The target was the [ribosomal protein bS18]-alanine N-acetyltransferase from Ruminococcus.

Target sequence: MLKIVPMTEDNVAEAAALSAACLKEAWSEEVCRAQLNNPNDRTLLAYAEGKAAGFLSCWYIAGEAEINNICVLPEFRRQGIARAMFDEIFKELSEAESWVLEVRESNSAAIALYESLGFEKAGVRRNFYDDPCENAVIMTKQST

Starting nanobody, numbered sequentially along the chain: EVQLVESGGGLVQAGGSLRLSCVASGITSGLYSSAWYRQPPGNERDWVATIMILSILYADSVKGRFTVSRDNAKNTLYLQMNSLEPEDTATYYCWDHRRQIWGQGTLVTVSS

Predicted complex (target, then binder):
């Protein structure tokens, strides 16, 4: 069973562990707990069969939403978890006027997913990513 | 290790101006998705201004008076504050959203 839930005091330790597996610089539990007090932050955790499987972080300010991180642990990939997390954040922020994200230009699988969710390419930032150096594709989705 | 250090706070008369700086160390790709927040005495931290991927956004209370800008060559985020009012009195914090780190804060006091 796939379950998408917000980050809360009860699951901050699992959020920190997911961040350590996914991000170059892991979030400590203290950082995760601090996010609970920021009304502009939205972090979702995905659970597959009761196990933490991924997370999505979003920054929502003044009608604009920025997807900052999305990660699915390797053993849980290709099970629709990323799409489920997007579907949940779109529902939670149904009033959002626009959505924006950045993605490595070479990540054709992620780009295809985002296009299927209604994102469109909107620009390129040259040499935006490191290790390796790579362009970012900027993608946007507008509320209809 | 990435650190954010704010400076430029101080005591200013109403109607005056200040420019705050937030210098980041250990950053290589610039200060995208970054923001200014402020915490008035005895209150919660409030959003002030944000540089997002494609837009710059301001809280209604500061729109037209404050300008956020970025100099990536210096790894510095700026907040130009004009027409300051006593209600702008707060500790101002720089926020790097992608790395989830706060600066230490710089106190701005606006006297009437």
């Amino acid at each position: 069973m796939l379950k998408i839930v917000p980050m809360t005091e009860d699951n901050v330790a699992e959020a920190a562990a997911l961040s350590a597996a996914c991000l170059k610089e892991a979030w400590s539990e203290e950082v995760c707990r601090a996010q609970l007090n920021n009304p502009n932050d939205r972090t979702l955790l995905a659970y597959a069969e009761g196990k933490a499987a991924g997370f999505l972080s979003c920054w929502y300010i003044a009608g604009e939403a920025e997807i900052n991180n999305i990660c699915v642990l390797p053993e849980f990939r290709r099970q629709g978890i990323a799409r489920a997390m997007f579907d949940e954040i779109f529902k939670e922020l149904s009033e959002a006027e626009s959505w924006v994200l950045e993605v490595r230009e070479s990540n054709s699988a992620a780009i295809a997913l985002y296009e299927s969710l209604g994102f469109e390419k909107a620009g390129v930032r040259r040499n935006f990513y490191d290790d390796p150096c790579e362009n970012a594709v900027i993608m946007t989705k507008q509320s209809t | 290790e990435v650190q954010l250090v704010e400076s430029g706070g101080g005591l200013v008369q109403a109607g005056g101006s200040l420019r705050l700086s937030c210098v980041a160390s250990g950053i290589t790709s610039g200060l995208y998705s970054s923001a200014w927040y402020r915490q008035p005495p005895g209150n919660e931290r409030d959003w002030v201004a944000t540089i997002m991927i494609l837009s710059i956004l301001y809280a209604d209370s500061v729109k037209g008076r404050f300008t956020v800008s970025r100099d990536n060559a210096k790894n510095t985020l700026y907040l130009q504050m004009n027409s300051l009012e006593p209600e702008d009195t707060a500790t101002y914090y720089c926020w790097d959203h992608r790395r989830q780190i706060w600066g230490q804060g710089t106190l701005v006091t606006v006297s009437s």

All structures and binding effects described here were predicted by computation, and none was measured.

The first trial, L57F+R99K, was expected to hurt binding relative to the starting design. In the binder's CDR2, L57 had rested against target I61 and E64. Phenylalanine kept I61 but traded E64 for A62, while the binder's framework residue W47 lost touch with I61. In CDR3, R99 had only grazed target E25 and W27, and lysine settled against E25. The bulky ring may have crowded its neighbor, though the pairing left the cause open. The starting design remained the reference.

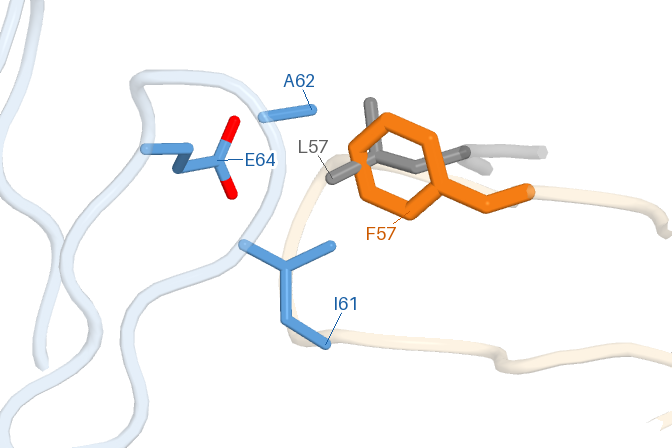
L57F beside target I61, A62 and E64, with the old side chain in gray, the new one in orange and target residues in blue. These views use one predicted model apiece and draw its polar contacts as dashes; the text counts only contacts that most of the models share.

The second trial, S55K, was expected to help. This CDR2 serine had made a hydrogen bond to target E64, whereas lysine lay along the glutamate and formed a salt bridge with it. Farther away, binder Y37, W95 and W102 picked up target N38, although some other contacts dropped out. The longer side chain plausibly offered E64 more surface to lean on. This design became the reference.

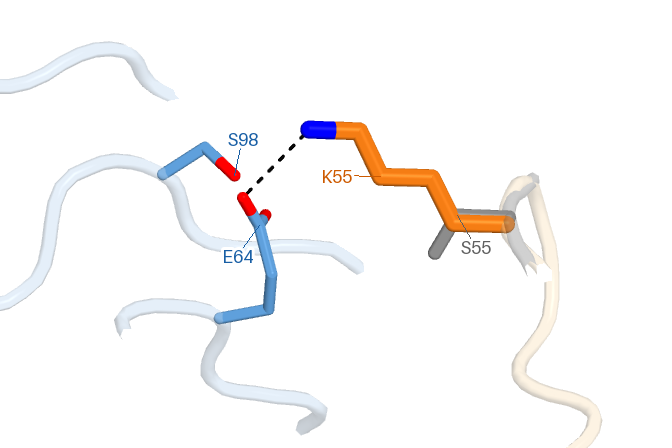
S55K with target E64 and S98.

I53L came next and was expected to hurt. I53, also in CDR2, nestled among target E66, V100, L101, E102 and I138, and made backbone hydrogen bonds to E66 and R125. Leucine touched the same cluster but lost those bonds, and the recently gained contacts with target N38 disappeared too. Moving the side chain's branch point apparently disturbed how the loop sat, so isoleucine stayed.

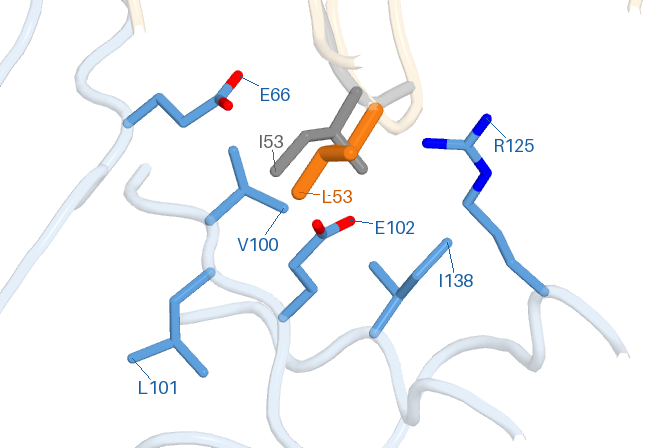
I53L among target E66, V100, L101, E102, R125 and I138.

In the fourth trial, Q100K was expected to help. The binder's CDR3 glutamine had leaned on target W27 and Q35, with a hydrogen bond to the latter. Lysine gave up that bond but ran past W27, V31 and Q35 to form a salt bridge with target D41 and a hydrogen bond to S57. The site seemed to suit a long hydrocarbon stem with a positive tip. K100 joined K55 in the reference.

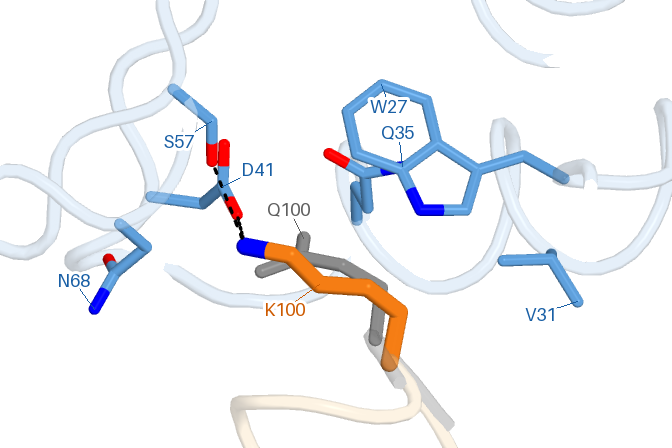
Q100K with target W27, V31, Q35, D41, S57 and N68.

R98S was expected to make little difference. In the reference, this CDR3 arginine lay against target F128, and serine had no lasting contact with the target at all. That suggested the arginine contributed little despite its size. With nothing gained, the mutation was set aside.

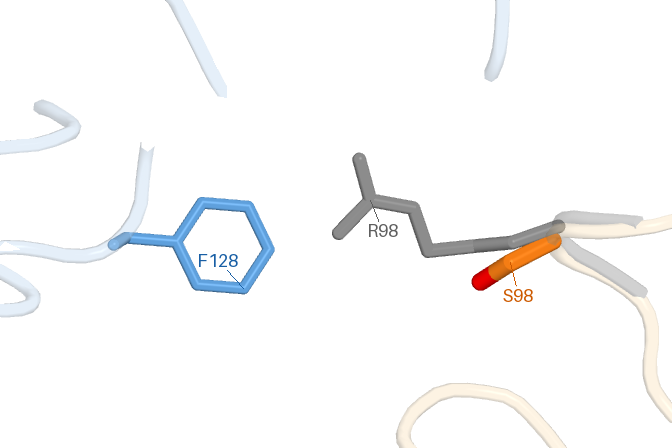
R98S near target F128.

The sixth trial tested S33R, which was expected to hurt. In CDR1, S33 sat against target W59 and made a hydrogen bond to E66. Arginine formed a salt bridge with E66 and a hydrogen bond to N68, and binder Y32 gained bonds to target E102 and R125. However, position 33 no longer touched W59, and binder Y37 lost its hydrogen bond to that tryptophan. A close fit around W59 may have mattered more than the added polar contacts, and serine was retained.

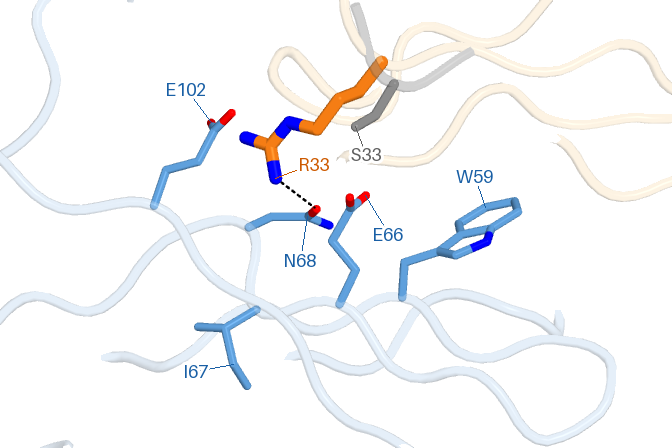
S33R with target W59, E66, N68 and E102.

A35V+I53V was expected to hurt badly. At binder position 35 in CDR1, valine touched target W59 just as alanine had. At position 53, the shorter valine held on to target V100 and I138 but lost E66, L101 and E102, along with the backbone bonds to E66 and R125. Binder Y37 also let go of target N38 and P39. The underfilled site at 53 was a likely cause, but crowding at 35 could not be excluded. Neither mutation was kept.

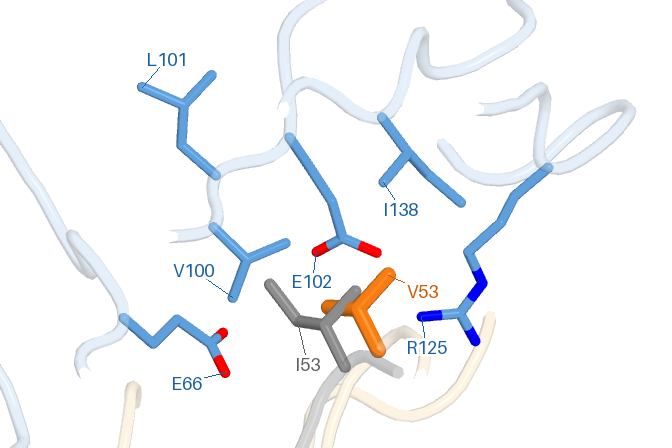
I53V among target E66, V100, L101, E102, R125 and I138.

The eighth trial combined M52P+I53L, and it too was expected to hurt a great deal. Binder M52 had stretched across target E64 and E66, which proline hardly reached. L53 lost target I138 and the backbone bond to E66. The disruption extended along CDR2, with L54 leaving target I138, K55 losing its salt bridge and L57 leaving I61. Since I53L alone had cost less on an earlier reference, proline probably added to the damage by constraining the loop. The reference stood.

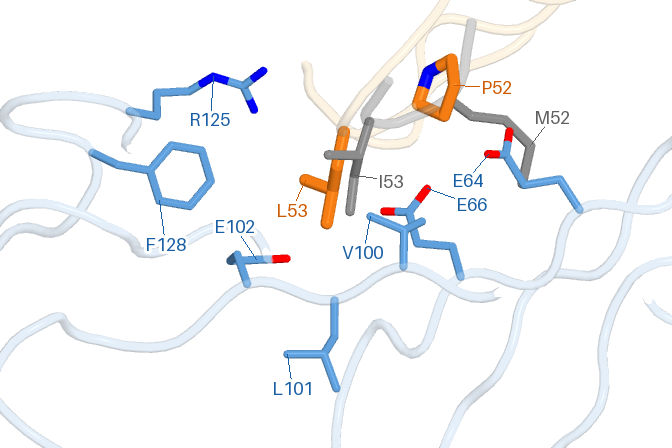
M52P+I53L with target E64, E66, V100, L101, E102 and R125.

With I53S+L54R, the change was again expected to hurt. At binder position 53, serine preserved the backbone bonds to target E66 and R125 and added hydrogen bonds to E102 and R125, but of isoleucine's snug contacts only V100 survived. Arginine at 54 lay against target V100 and I138, as leucine had. Polar bonds seemed a poor substitute for hydrophobic bulk here, though a charge beside that greasy patch could also have been responsible. Both were discarded.

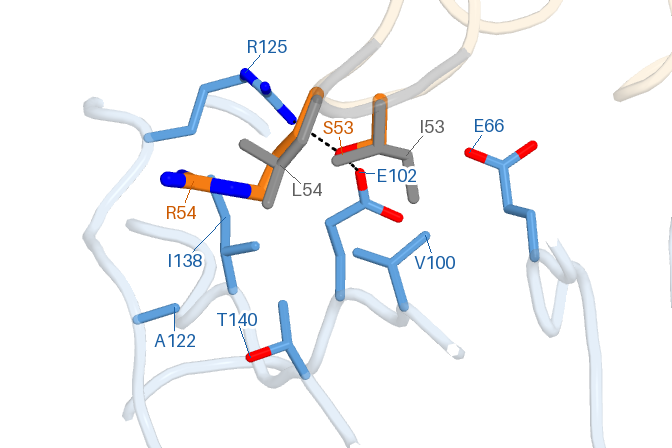
I53S+L54R with target E66, V100, E102, R125 and I138.

For S34T, in the tenth trial, the expected effect was neutral. This CDR1 position only brushed target W59, whether it held serine or threonine. The extra methyl group evidently found nothing useful to do, and the reference kept serine.

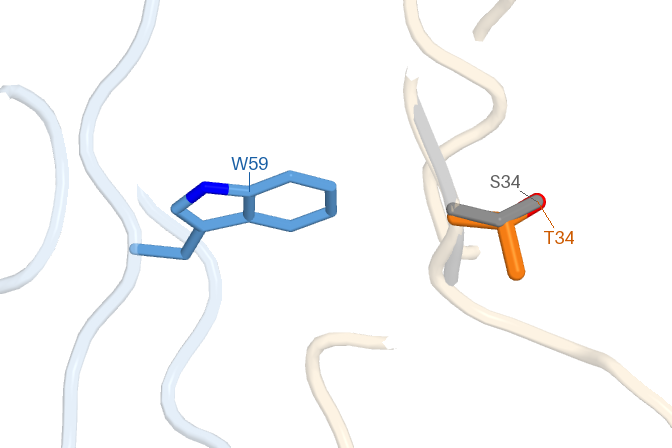
S34T near target W59.

S33D+S34D was expected to hurt. Binder D33 still touched target W59, but it lost serine's hydrogen bond to E66 and brought a negative charge close to both E66 and E102. D34 stayed at the fringe of the interface. Binder I53 also lost its backbone bonds, and K100 its bond to target S57. Repulsion from the glutamates was the most natural explanation, although D33 was not tested alone. The pair was dropped.

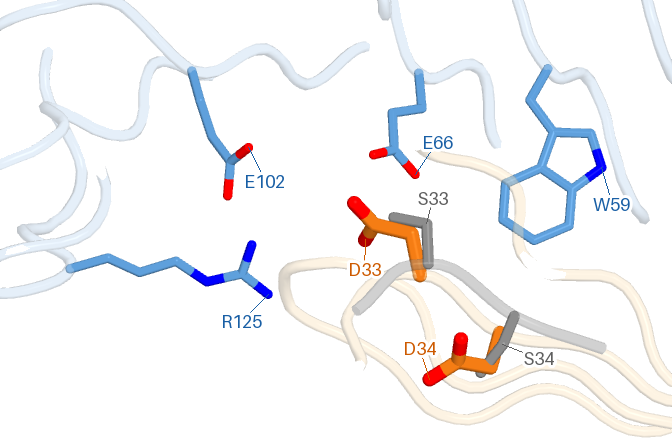
S33D+S34D with target W59, E66, E102 and R125.

The twelfth trial, T50A+L57V, was expected to help. Both mutations shrank CDR2 side chains. T50 had touched target W59 and I61, and alanine kept only W59. L57 had touched target I61 and E64, and valine met A62 instead. Binder M52 then came into contact with I61. Smaller residues may have let the binder settle more comfortably around this part of the target, but neither mutation could be credited separately. Both entered the reference.

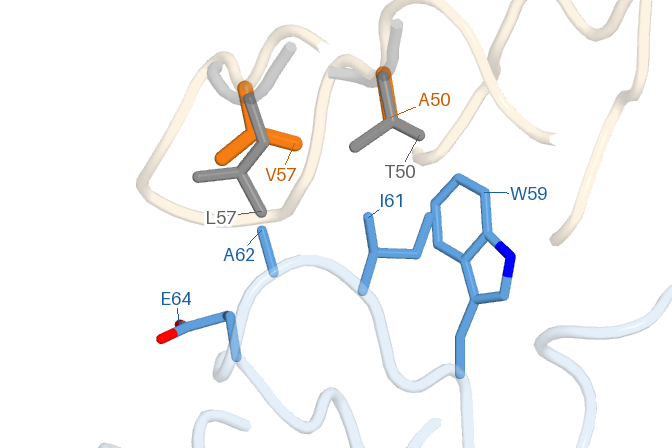
T50A+L57V with target W59, I61, A62 and E64.

Y32F was expected neither to help nor to hurt. The binder's CDR1 ring rested against target F128 with or without its hydroxyl, which suggested that the hydroxyl was dispensable. Tyrosine remained in place.

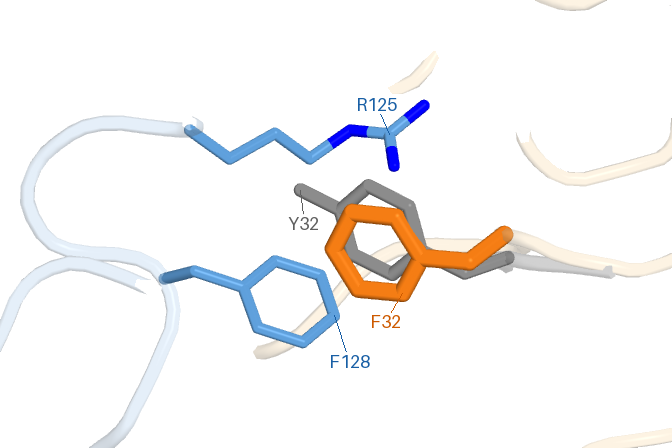
Y32F near target R125 and F128.

In the fourteenth trial, K55F+I101L was expected to leave binding about the same. Binder F55 still lay along target E64 but could make no salt bridge. In CDR3, I101 had just skimmed target V31, and leucine made no stable contact. Unless the two mutations offset each other, the earlier benefit of K55 probably owed more to side-chain contact with E64 than to charge. Neither was carried forward.

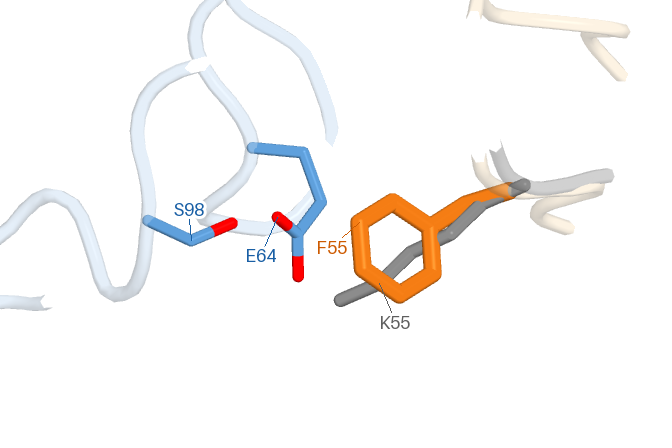
K55F with target E64 and S98.

K55R likewise brought no expected change. At this binder position, arginine reproduced both lysine's close contact with target E64 and its salt bridge. The two long side chains appeared interchangeable, and lysine stayed.

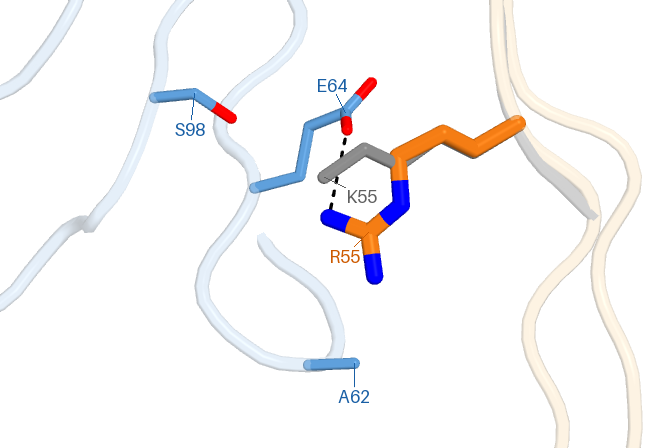
K55R with target A62, E64 and S98.

The best design overall was therefore the reference from the twelfth trial, carrying T50A+S55K+L57V+Q100K. It was predicted to bind far better than the starting nanobody, with a confidently modelled interface.

Final sequence: EVQLVESGGGLVQAGGSLRLSCVASGITSGLYSSAWYRQPPGNERDWVAAIMILKIVYADSVKGRFTVSRDNAKNTLYLQMNSLEPEDTATYYCWDHRRKIWGQGTLVTVSS

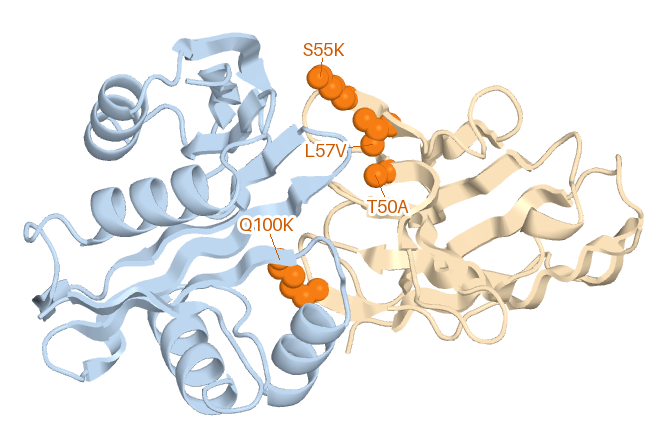
The final complex, with the target in pale blue, the binder in pale orange and side chains that differ from the start as orange spheres.

Taken together, the predictions favored a binder that closely surrounded target W59, using small residues at 33, 35 and 50 alongside M52, W95 and H97. They favored isoleucine at binder position 53, filling the site by target V100, L101 and I138 while its backbone bonded to E66 and R125. Every design that replaced it fared worse. They also favored lysine at binder position 100, reaching target D41 and S57, and a large side chain at 55 against target E64, where positive charge seemed optional. Alanine at 50 and valine at 57 were preferred as a pair. Binder Y37, W95 and W102 supported the interface around target N38, while positions 32, 34 and 98 tolerated the single substitutions tried.

The predictions argued against arginine at binder position 33 and, with less certainty because they came in pairs, against aspartate at 33 near the target's glutamates, proline at 52 and phenylalanine at 57. Extra salt bridges and hydrogen bonds were not favored when they came at the expense of a close fit.